Q: A tyrosine lies along a strand in the binding site of this target, a bacterial polyketide cyclase/dehydrase.

The target sequence: MATIYRDIEIDCSLDKAWDQLRDFGNAARLFAGVLVDCQEASGERTVTFNNGYVVQEQLVSLDEEKCRLAYTVVNGDFAHHSASMQMLPSAGGVKFVWISDFLPHEATQRVEPLVEAGCQAIKRFLESL

The starting minibinder, 65 residues long: QTEQEVLRELQQEVAEPRVARVRERRQSGRPPTEAERQQDAQARARIRREQRARLQALREQQAQQ

Predicted structure:
């Protein structure tokens, strides 16, 4: 089972960071430079990466108290996929935590660079507000 | 053949025209027309069908090895 864990410190208040993250359809703004498009309806988003790859994701859980959302890739390339994004309080800002669990293990080559680039993209976006 | 190679071929053969249109529209700042939205929805659906087909074929090939 492959798991990708990344966290980063972001100079942004928790309320502002969560307000941006909790909007499931906001992905193309949050992850500008990695995603070029996001179409969301009824808890399902269809995102397009810069290389044209199209992924459909279903919201699984939105936890306002923990500032955490969980989602899964549906109709996709995984035998199993579960991911979460969470904003945690940190000195001077927030810690953004992204966890992605999936099968097959071979998908790591595709997913790991995207998670790393996504972390940098959301940091740039939130710090620009 | 790897997943990365399959996706690169898909980008070159199928997805590039849509990606180019999306980037151009983002630079322009104007909202899309209804016709442009419908064209894009059809392009997204086509790309997803091609993705699924090519990635499924890759997995079947790998399972035979």
């Amino acid at each position: 089972m492959a798991t990708i864990y990344r966290d980063i410190e972001i100079d942004c208040s928790l309320d502002k960071a969560w307000d941006q993250l909790r909007d499931f359809g906001n992905a193309a703004r949050l992850f500008a430079g990695v995603l070029v498009d996001c179409q969301e309806a009824s808890g399902e988003r269809t995102v397009t990466f810069n290389n044209g790859y199209v992924v459909q994701e279903q919201l699984v859980s939105l936890d306002e108290e923990k500032c955490r959302l969980a989602y899964t890739v549906v109709n996709g390339d995984f035998a199993h996929h579960s991911a979460s994004m969470q904003m945690l309080p940190s000195a001077g800002g927030v810690k953004f935590v992204w966890i992605s669990d999936f099968l097959p293990h071979e998908a790591t080559q595709r997913v790991e660079p995207l998670v790393e680039a996504g972390c940098q993209a959301i940091k740039r976006f939130l710090e620009s507000l | 053949q790897t997943e990365q190679e399959v996706l690169r071929e898909l980008q070159q053969e199928v997805a590039e025209p849509r990606v180019a249109r999306v980037r151009e529209r983002r630079q322009s700042g104007r909202p899309p027309t209804e016709a442009e939205r419908q064209q894009d929805a059809q392009a997204r659906a086509r790309i997803r069908r091609e993705q699924r087909a090519r990635l499924q074929a890759l997995r079947e090939q790998q399972a035979q090895q």

How do they meet?

A: Every structure and outcome here is computed, with nothing measured in an assay. The tyrosine is target Y53. On the binder's first helix, L7 rests against it, while E3 and R18 form salt bridges with target R110 and D37, respectively. On the second helix, I47, R48 and Q51 gather around target V54. Residues belong to the binder unless marked as the target's.

Q: S28, on the first helix, has no lasting target contact. Does S28→A weaken or strengthen predicted binding?

A: Weakens it greatly. The candidate has no reliable placement on the target, which the contacts don't explain. The starting sequence remains the working design, the base for each new candidate.

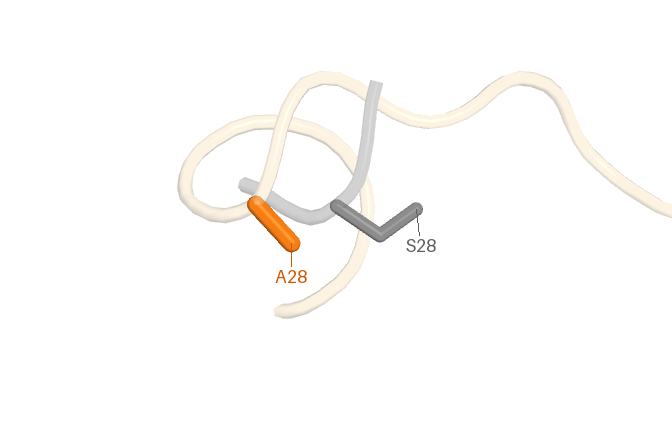
S28→A, with the old side chain gray and the new one orange; target residues, otherwise blue, are too distant to appear. Here and below, any dashes link polar atoms that lie close in one sampled model; some don't hold up in repeat predictions, and the text doesn't count them.

Q: Q11 lies against target N51, A15 meets target G52, and V19 grazes target N50 through G52. Is Q11→Y/A15→T/V19→K a help, a hindrance, or neither?

A: A large hindrance to predicted binding, with no clear bound arrangement. Bulkier side chains may crowd this turn of the target, but no single replacement can be blamed.

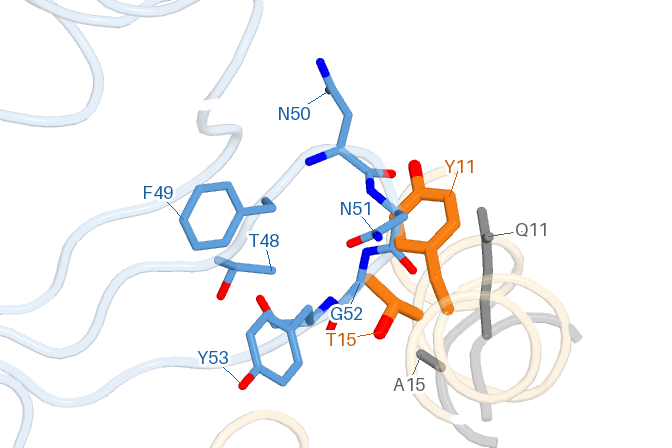
Q11→Y/A15→T overlaid on the earlier pose, beside target T48 through Y53.

Q: L7 contacts target Y53 and R110, Q11 meets target N51, and R23 hydrogen-bonds to target N50. Does L7→E/Q11→T/R23→Q reduce expected affinity?

A: Yes, sharply, and the binder's position becomes uncertain. A charge beside the aromatic ring could be costly, as could shortening R23, though these effects aren't separated.

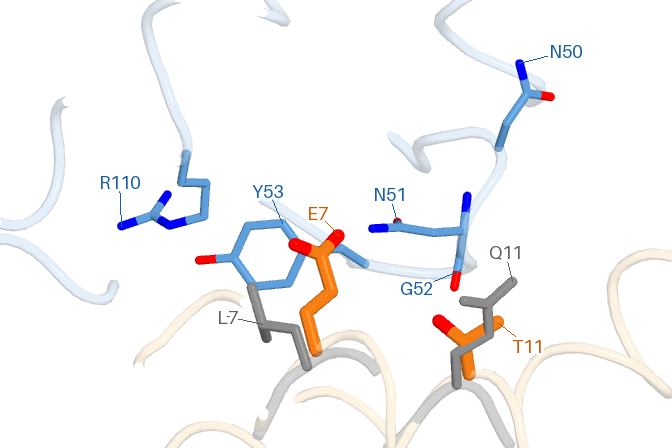
L7→E/Q11→T overlaid on the earlier pose, near target N51, Y53 and R110.

Q: T2, in a loop, has no regular partner, V19 skims target N50 through G52, and V22 touches target V36. Does T2→S/V19→L/V22→R weaken or strengthen modelled binding?

A: Weakens it severely. No dependable complex emerges. The two valine positions face the target and may not accommodate these larger side chains.

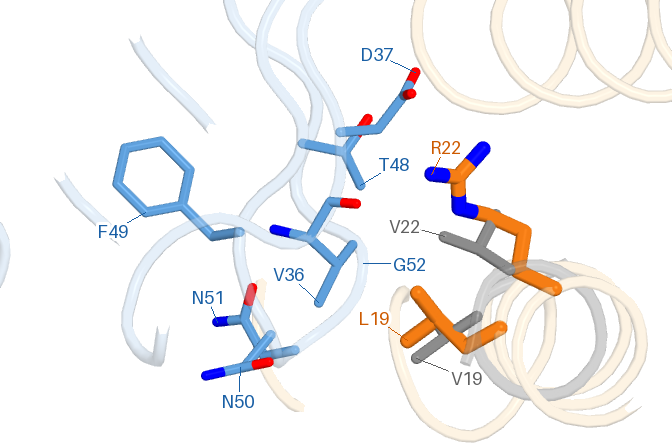
V19→L/V22→R overlaid on the earlier pose, near target V36, D37 and N50.

Q: D40, on the second helix, sits near another negative charge, target D37. What is the verdict on D40→I?

A: A major hindrance to predicted binding, leaving no trustworthy placement. Removing a repulsion ought to be useful, but a branched hydrocarbon may suit this polar spot poorly.

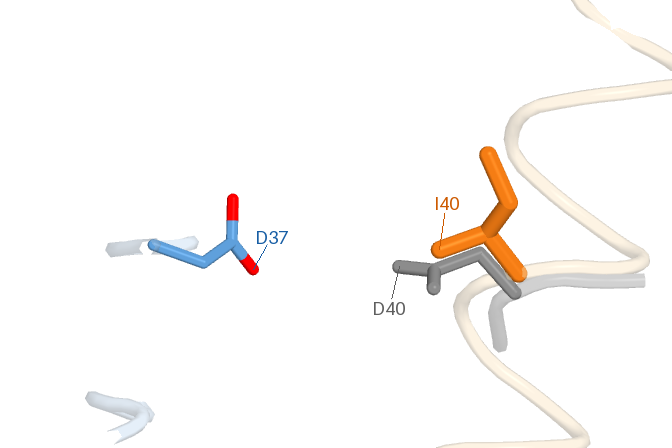
D40→I overlaid on the earlier pose, beside target D37.

Q: Q11 meets target N51, and Q27 has no steady partner. Q51 lies against target Y53 and V54, hydrogen-bonding to the latter's backbone. Does Q11→I/Q27→R/Q51→A lower computed affinity?

A: Yes, by a lot, and no convincing pose remains. Alanine cannot supply that side-chain hydrogen bond, a plausible cause, although the other replacements may contribute.

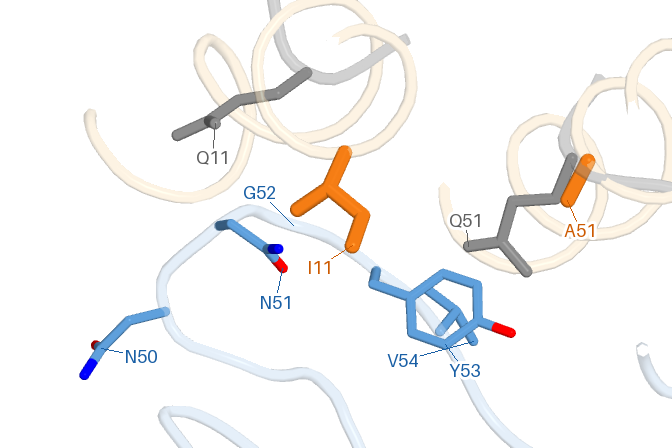
Q11→I/Q51→A overlaid on the earlier pose, near target N51, Y53 and V54.

Q: R52, on the second helix, only brushes target N75. Does R52→Q weaken or strengthen predicted binding?

A: Strengthens it, and this becomes the working design. Q52 hydrogen-bonds to the backbone of target N75, and R44 gains contact with target Q39. The shorter amide probably fits this loop better than a long, charged side chain.

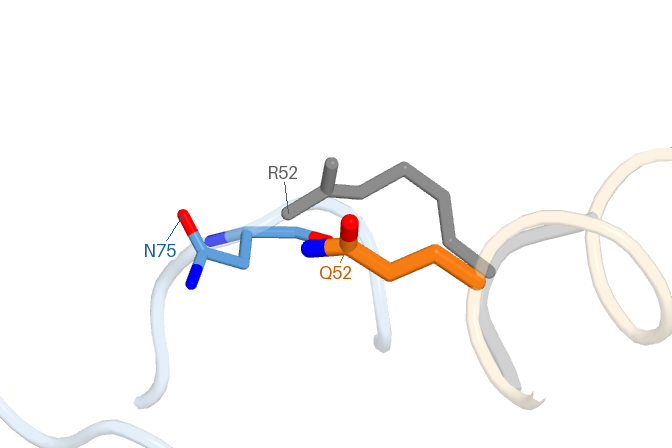
R52→Q beside target N75.

Q: L7 now rests on target Y53. Is L7→Q a help, a hindrance, or neither?

A: A large hindrance to modelled binding, with the binder's placement unresolved. This lone replacement suggests that the ring needs a nonpolar partner.

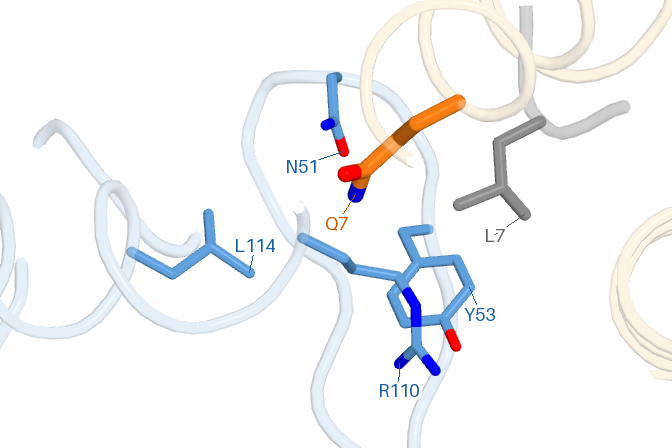
L7→Q among target N51, Y53, R110 and L114.

Q: R26, on the first helix, touches target V36 and hydrogen-bonds to its backbone. Does R26→T reduce predicted affinity?

A: No, it stays about level, and the working design keeps R26. T26 has no lasting target contact, while Q51 gains a hydrogen bond to target D77, perhaps offsetting the loss.

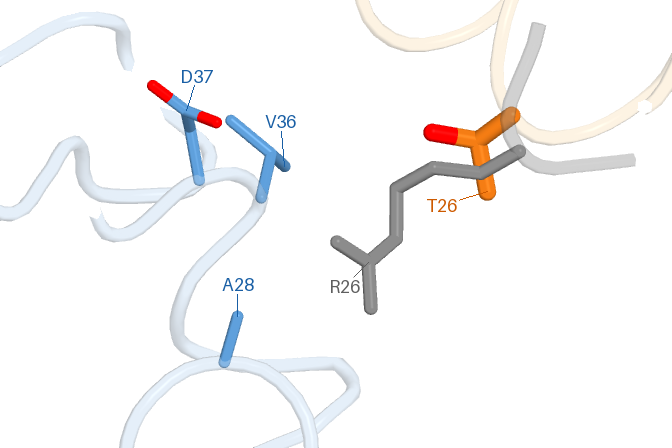
R26→T near target A28, V36 and D37.

Q: Q51 still contacts target Y53 and bonds to the backbone of target V54. Does Q51→A alone weaken or strengthen computed binding?

A: Weakens it drastically, leaving no reliable complex. An amide can pair with a strand's exposed backbone, so losing that bond and the surrounding packing likely removes an anchor.

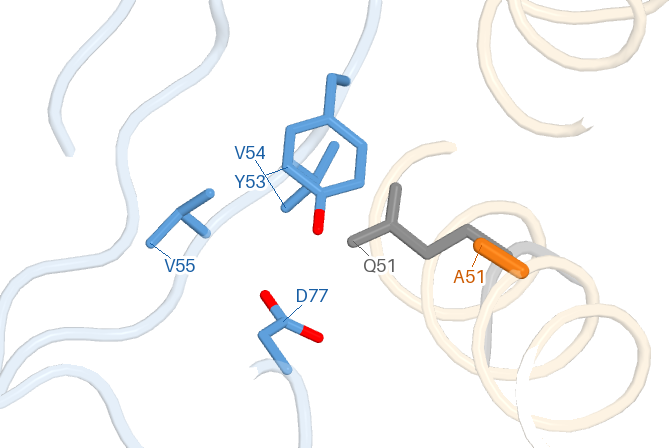
Q51→A overlaid on the earlier pose, near target Y53, V54 and D77.

Q: V22 sits against target V36. What is the verdict on V22→R by itself?

A: A severe hindrance to predicted binding. No clear pose emerges. Arginine may be too long or too polar for this packing position, even with acidic target D37 nearby.

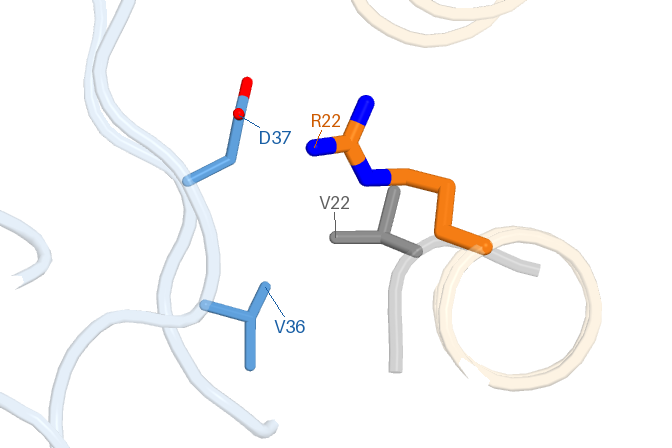
V22→R overlaid on the earlier pose, beside target V36 and D37.

Q: V19 lightly touches target F49 through G52. Does V19→Q reduce expected affinity?

A: Yes, greatly, and the bound arrangement is uncertain. Space may be tight here: lysine, leucine and glutamine are all larger than valine and all appear in poor candidates, though only glutamine is tried alone.

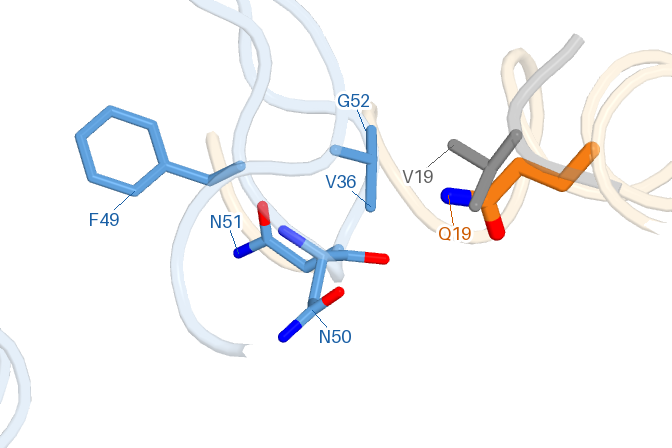
V19→Q overlaid on the earlier pose, near target V36 and F49 through G52.

Q: On the first helix, Q4 grazes target Q109, L10 has no regular partner, and V22 meets target V36. Does Q4→L/L10→I/V22→L weaken or strengthen modelled binding?

A: Strengthens it, and all three enter the working design. L4 lies against target Q109 and R110, L22 meets target D37, and I10 stays off the interface. The leucines may cover the hydrocarbon portions of those polar side chains, but no replacement earns individual credit.

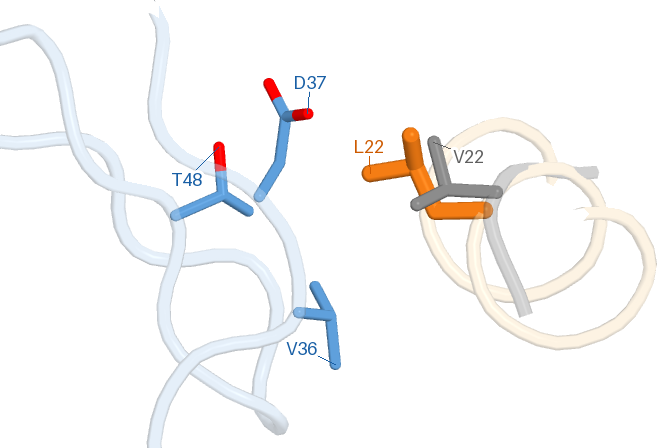
V22→L near target V36, D37 and T48.

Q: Q51 retains its packing on target Y53 and V54 and its bond to that strand. Is Q51→Y a help, a hindrance, or neither?

A: A large hindrance to predicted binding, with no dependable placement. Since both alanine and tyrosine fare badly, glutamine's particular reach and hydrogen bonding seem to matter more than bulk.

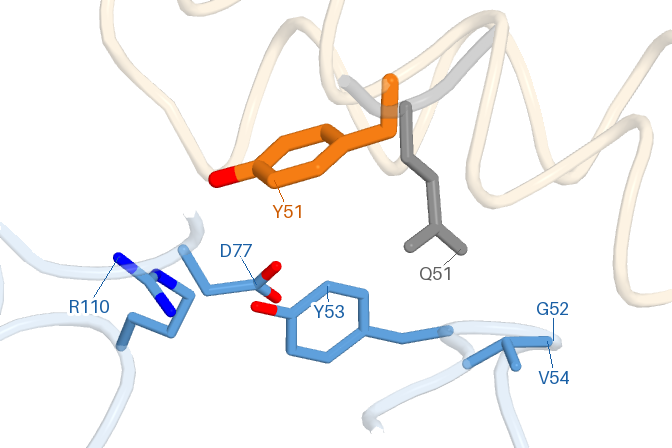
Q51→Y overlaid on the earlier pose, near target Y53, V54, D77 and R110.

Q: R48 touches target V54, bonds to the backbones of target V54 and N75, and forms a salt bridge with target D77. Does R48→G reduce computed affinity?

A: No, it is roughly unchanged, and R48 stays. G48 holds no steady contact, and R59 loses its bond to the backbone of target G76, while R26 regains packing and a backbone bond at target V36. That may compensate, or the arginine's polar contacts may add little in competition with water.

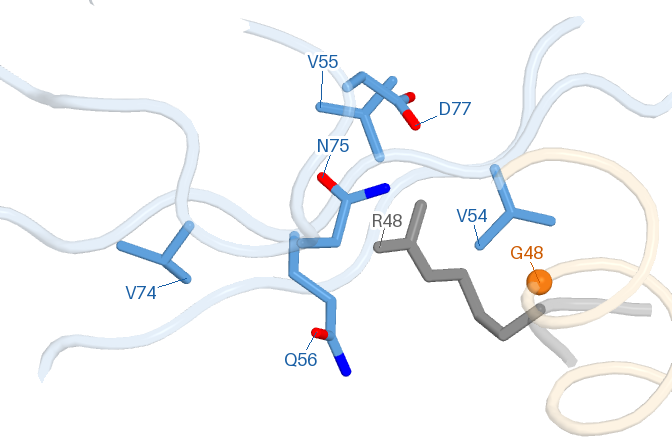
R48→G near target V54, Q56, N75 and D77.

Q: Q11 meets target N51, R26 now bonds to the backbone of target A28, and Q51 holds target Y53 and V54. Does Q11→T/R26→E/Q51→Y weaken or strengthen predicted binding?

A: Weakens it heavily, with no convincing complex. Q51→Y does comparable harm alone and could account for this, so little can be inferred about the other two.

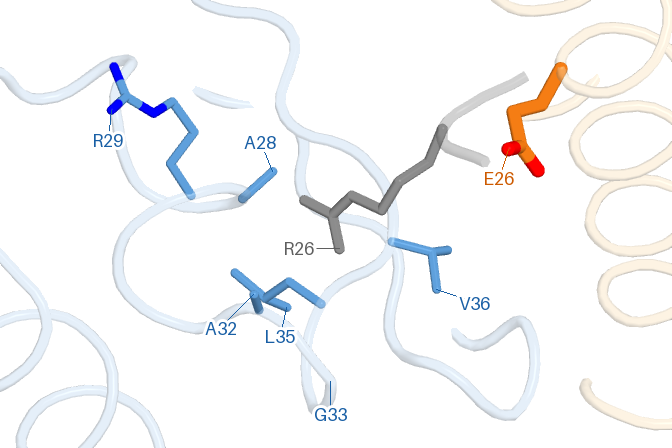
R26→E overlaid on the earlier pose, near target A28, R29 and V36.

Q: L7 rests against target Y53 and R110. What is the verdict on L7→Y?

A: A hindrance to modelled binding, though a smaller setback than glutamine. Y7 keeps both contacts and adds a hydrogen bond to target Y53. Leucine stays, probably because its compact, nonpolar shape fits better.

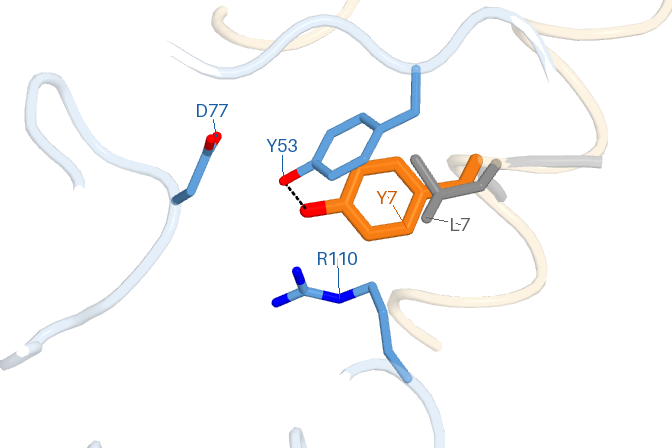
L7→Y among target Y53, D77 and R110.

Q: R44, on the second helix, lies across target Q39, T46 and V54. Does R44→V reduce expected affinity?

A: No, it raises it, and V44 joins the working design. Valine only skims target T46 and V54. R48 gains packing on target N75 and L55 on target R110, while R18 loses its packing on target T48. A smaller side chain may let the helix settle more comfortably.

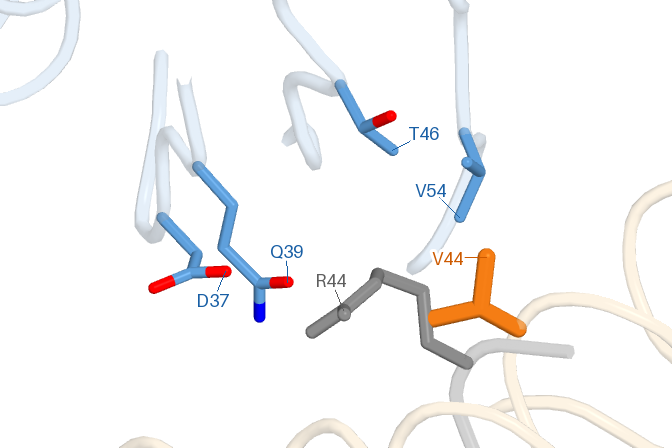
R44→V near target D37, Q39, T46 and V54.

Q: Q12, on the first helix, has no lasting target contact. Is Q12→E a help, a hindrance, or neither?

A: A help to predicted binding, and it is kept. E12 also has no steady partner. L55 shifts from target R110 to target D77, and packing is lost between E3 and target R110 and between R48 and target N75. These changes don't clearly explain the gain.

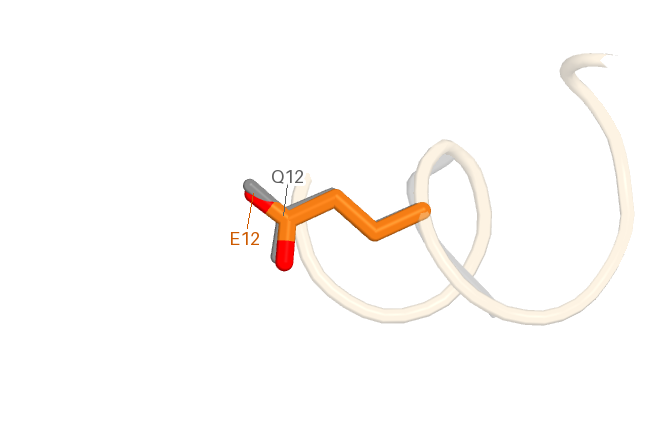
Q12→E, with no target residue near enough to draw.

Q: Which design comes out best overall?

A: The one carrying Q4→L/L10→I/Q12→E/V22→L/R44→V/R52→Q. Its predicted binding is far better than the start's, and its interface is modelled with confidence.

Its sequence: QTELEVLREIQEEVAEPRVARLRERRQSGRPPTEAERQQDAQAVARIRREQQARLQALREQQAQQ

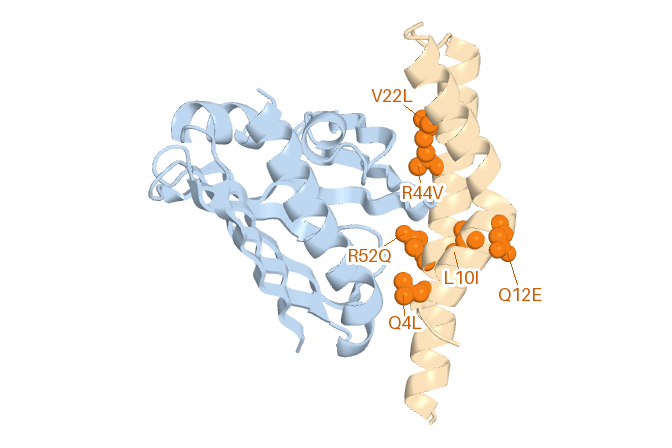
The whole final complex, with the target pale blue, the binder pale orange and side chains that differ from the start as orange spheres.

Q: What does this target want from a binder?

A: The predictions favor leucine at 7 against target Y53 and R110, and glutamine at 51 bonding to the backbone of target V54. Around those anchors, they favor small valines at 19 and 44, glutamine at 52 and, for unclear reasons, glutamate at 12. The bond from Q52 to target N75 is not a steady feature of the final complex. Leucines at 4 and 22 extend the packing, though they are supported only as a group with I10. The salt bridges from E3 and R18 persist, but neither residue is ever replaced.

The predictions disfavor glutamine or tyrosine at 7, alanine or tyrosine at 51, glutamine at 19 and arginine at 22. They also favor keeping S28 over alanine and D40 over isoleucine, although both look dispensable at first. R26 and R48 can each give up their contacts at little predicted cost, so a side chain's fit appears to matter more than how much it touches.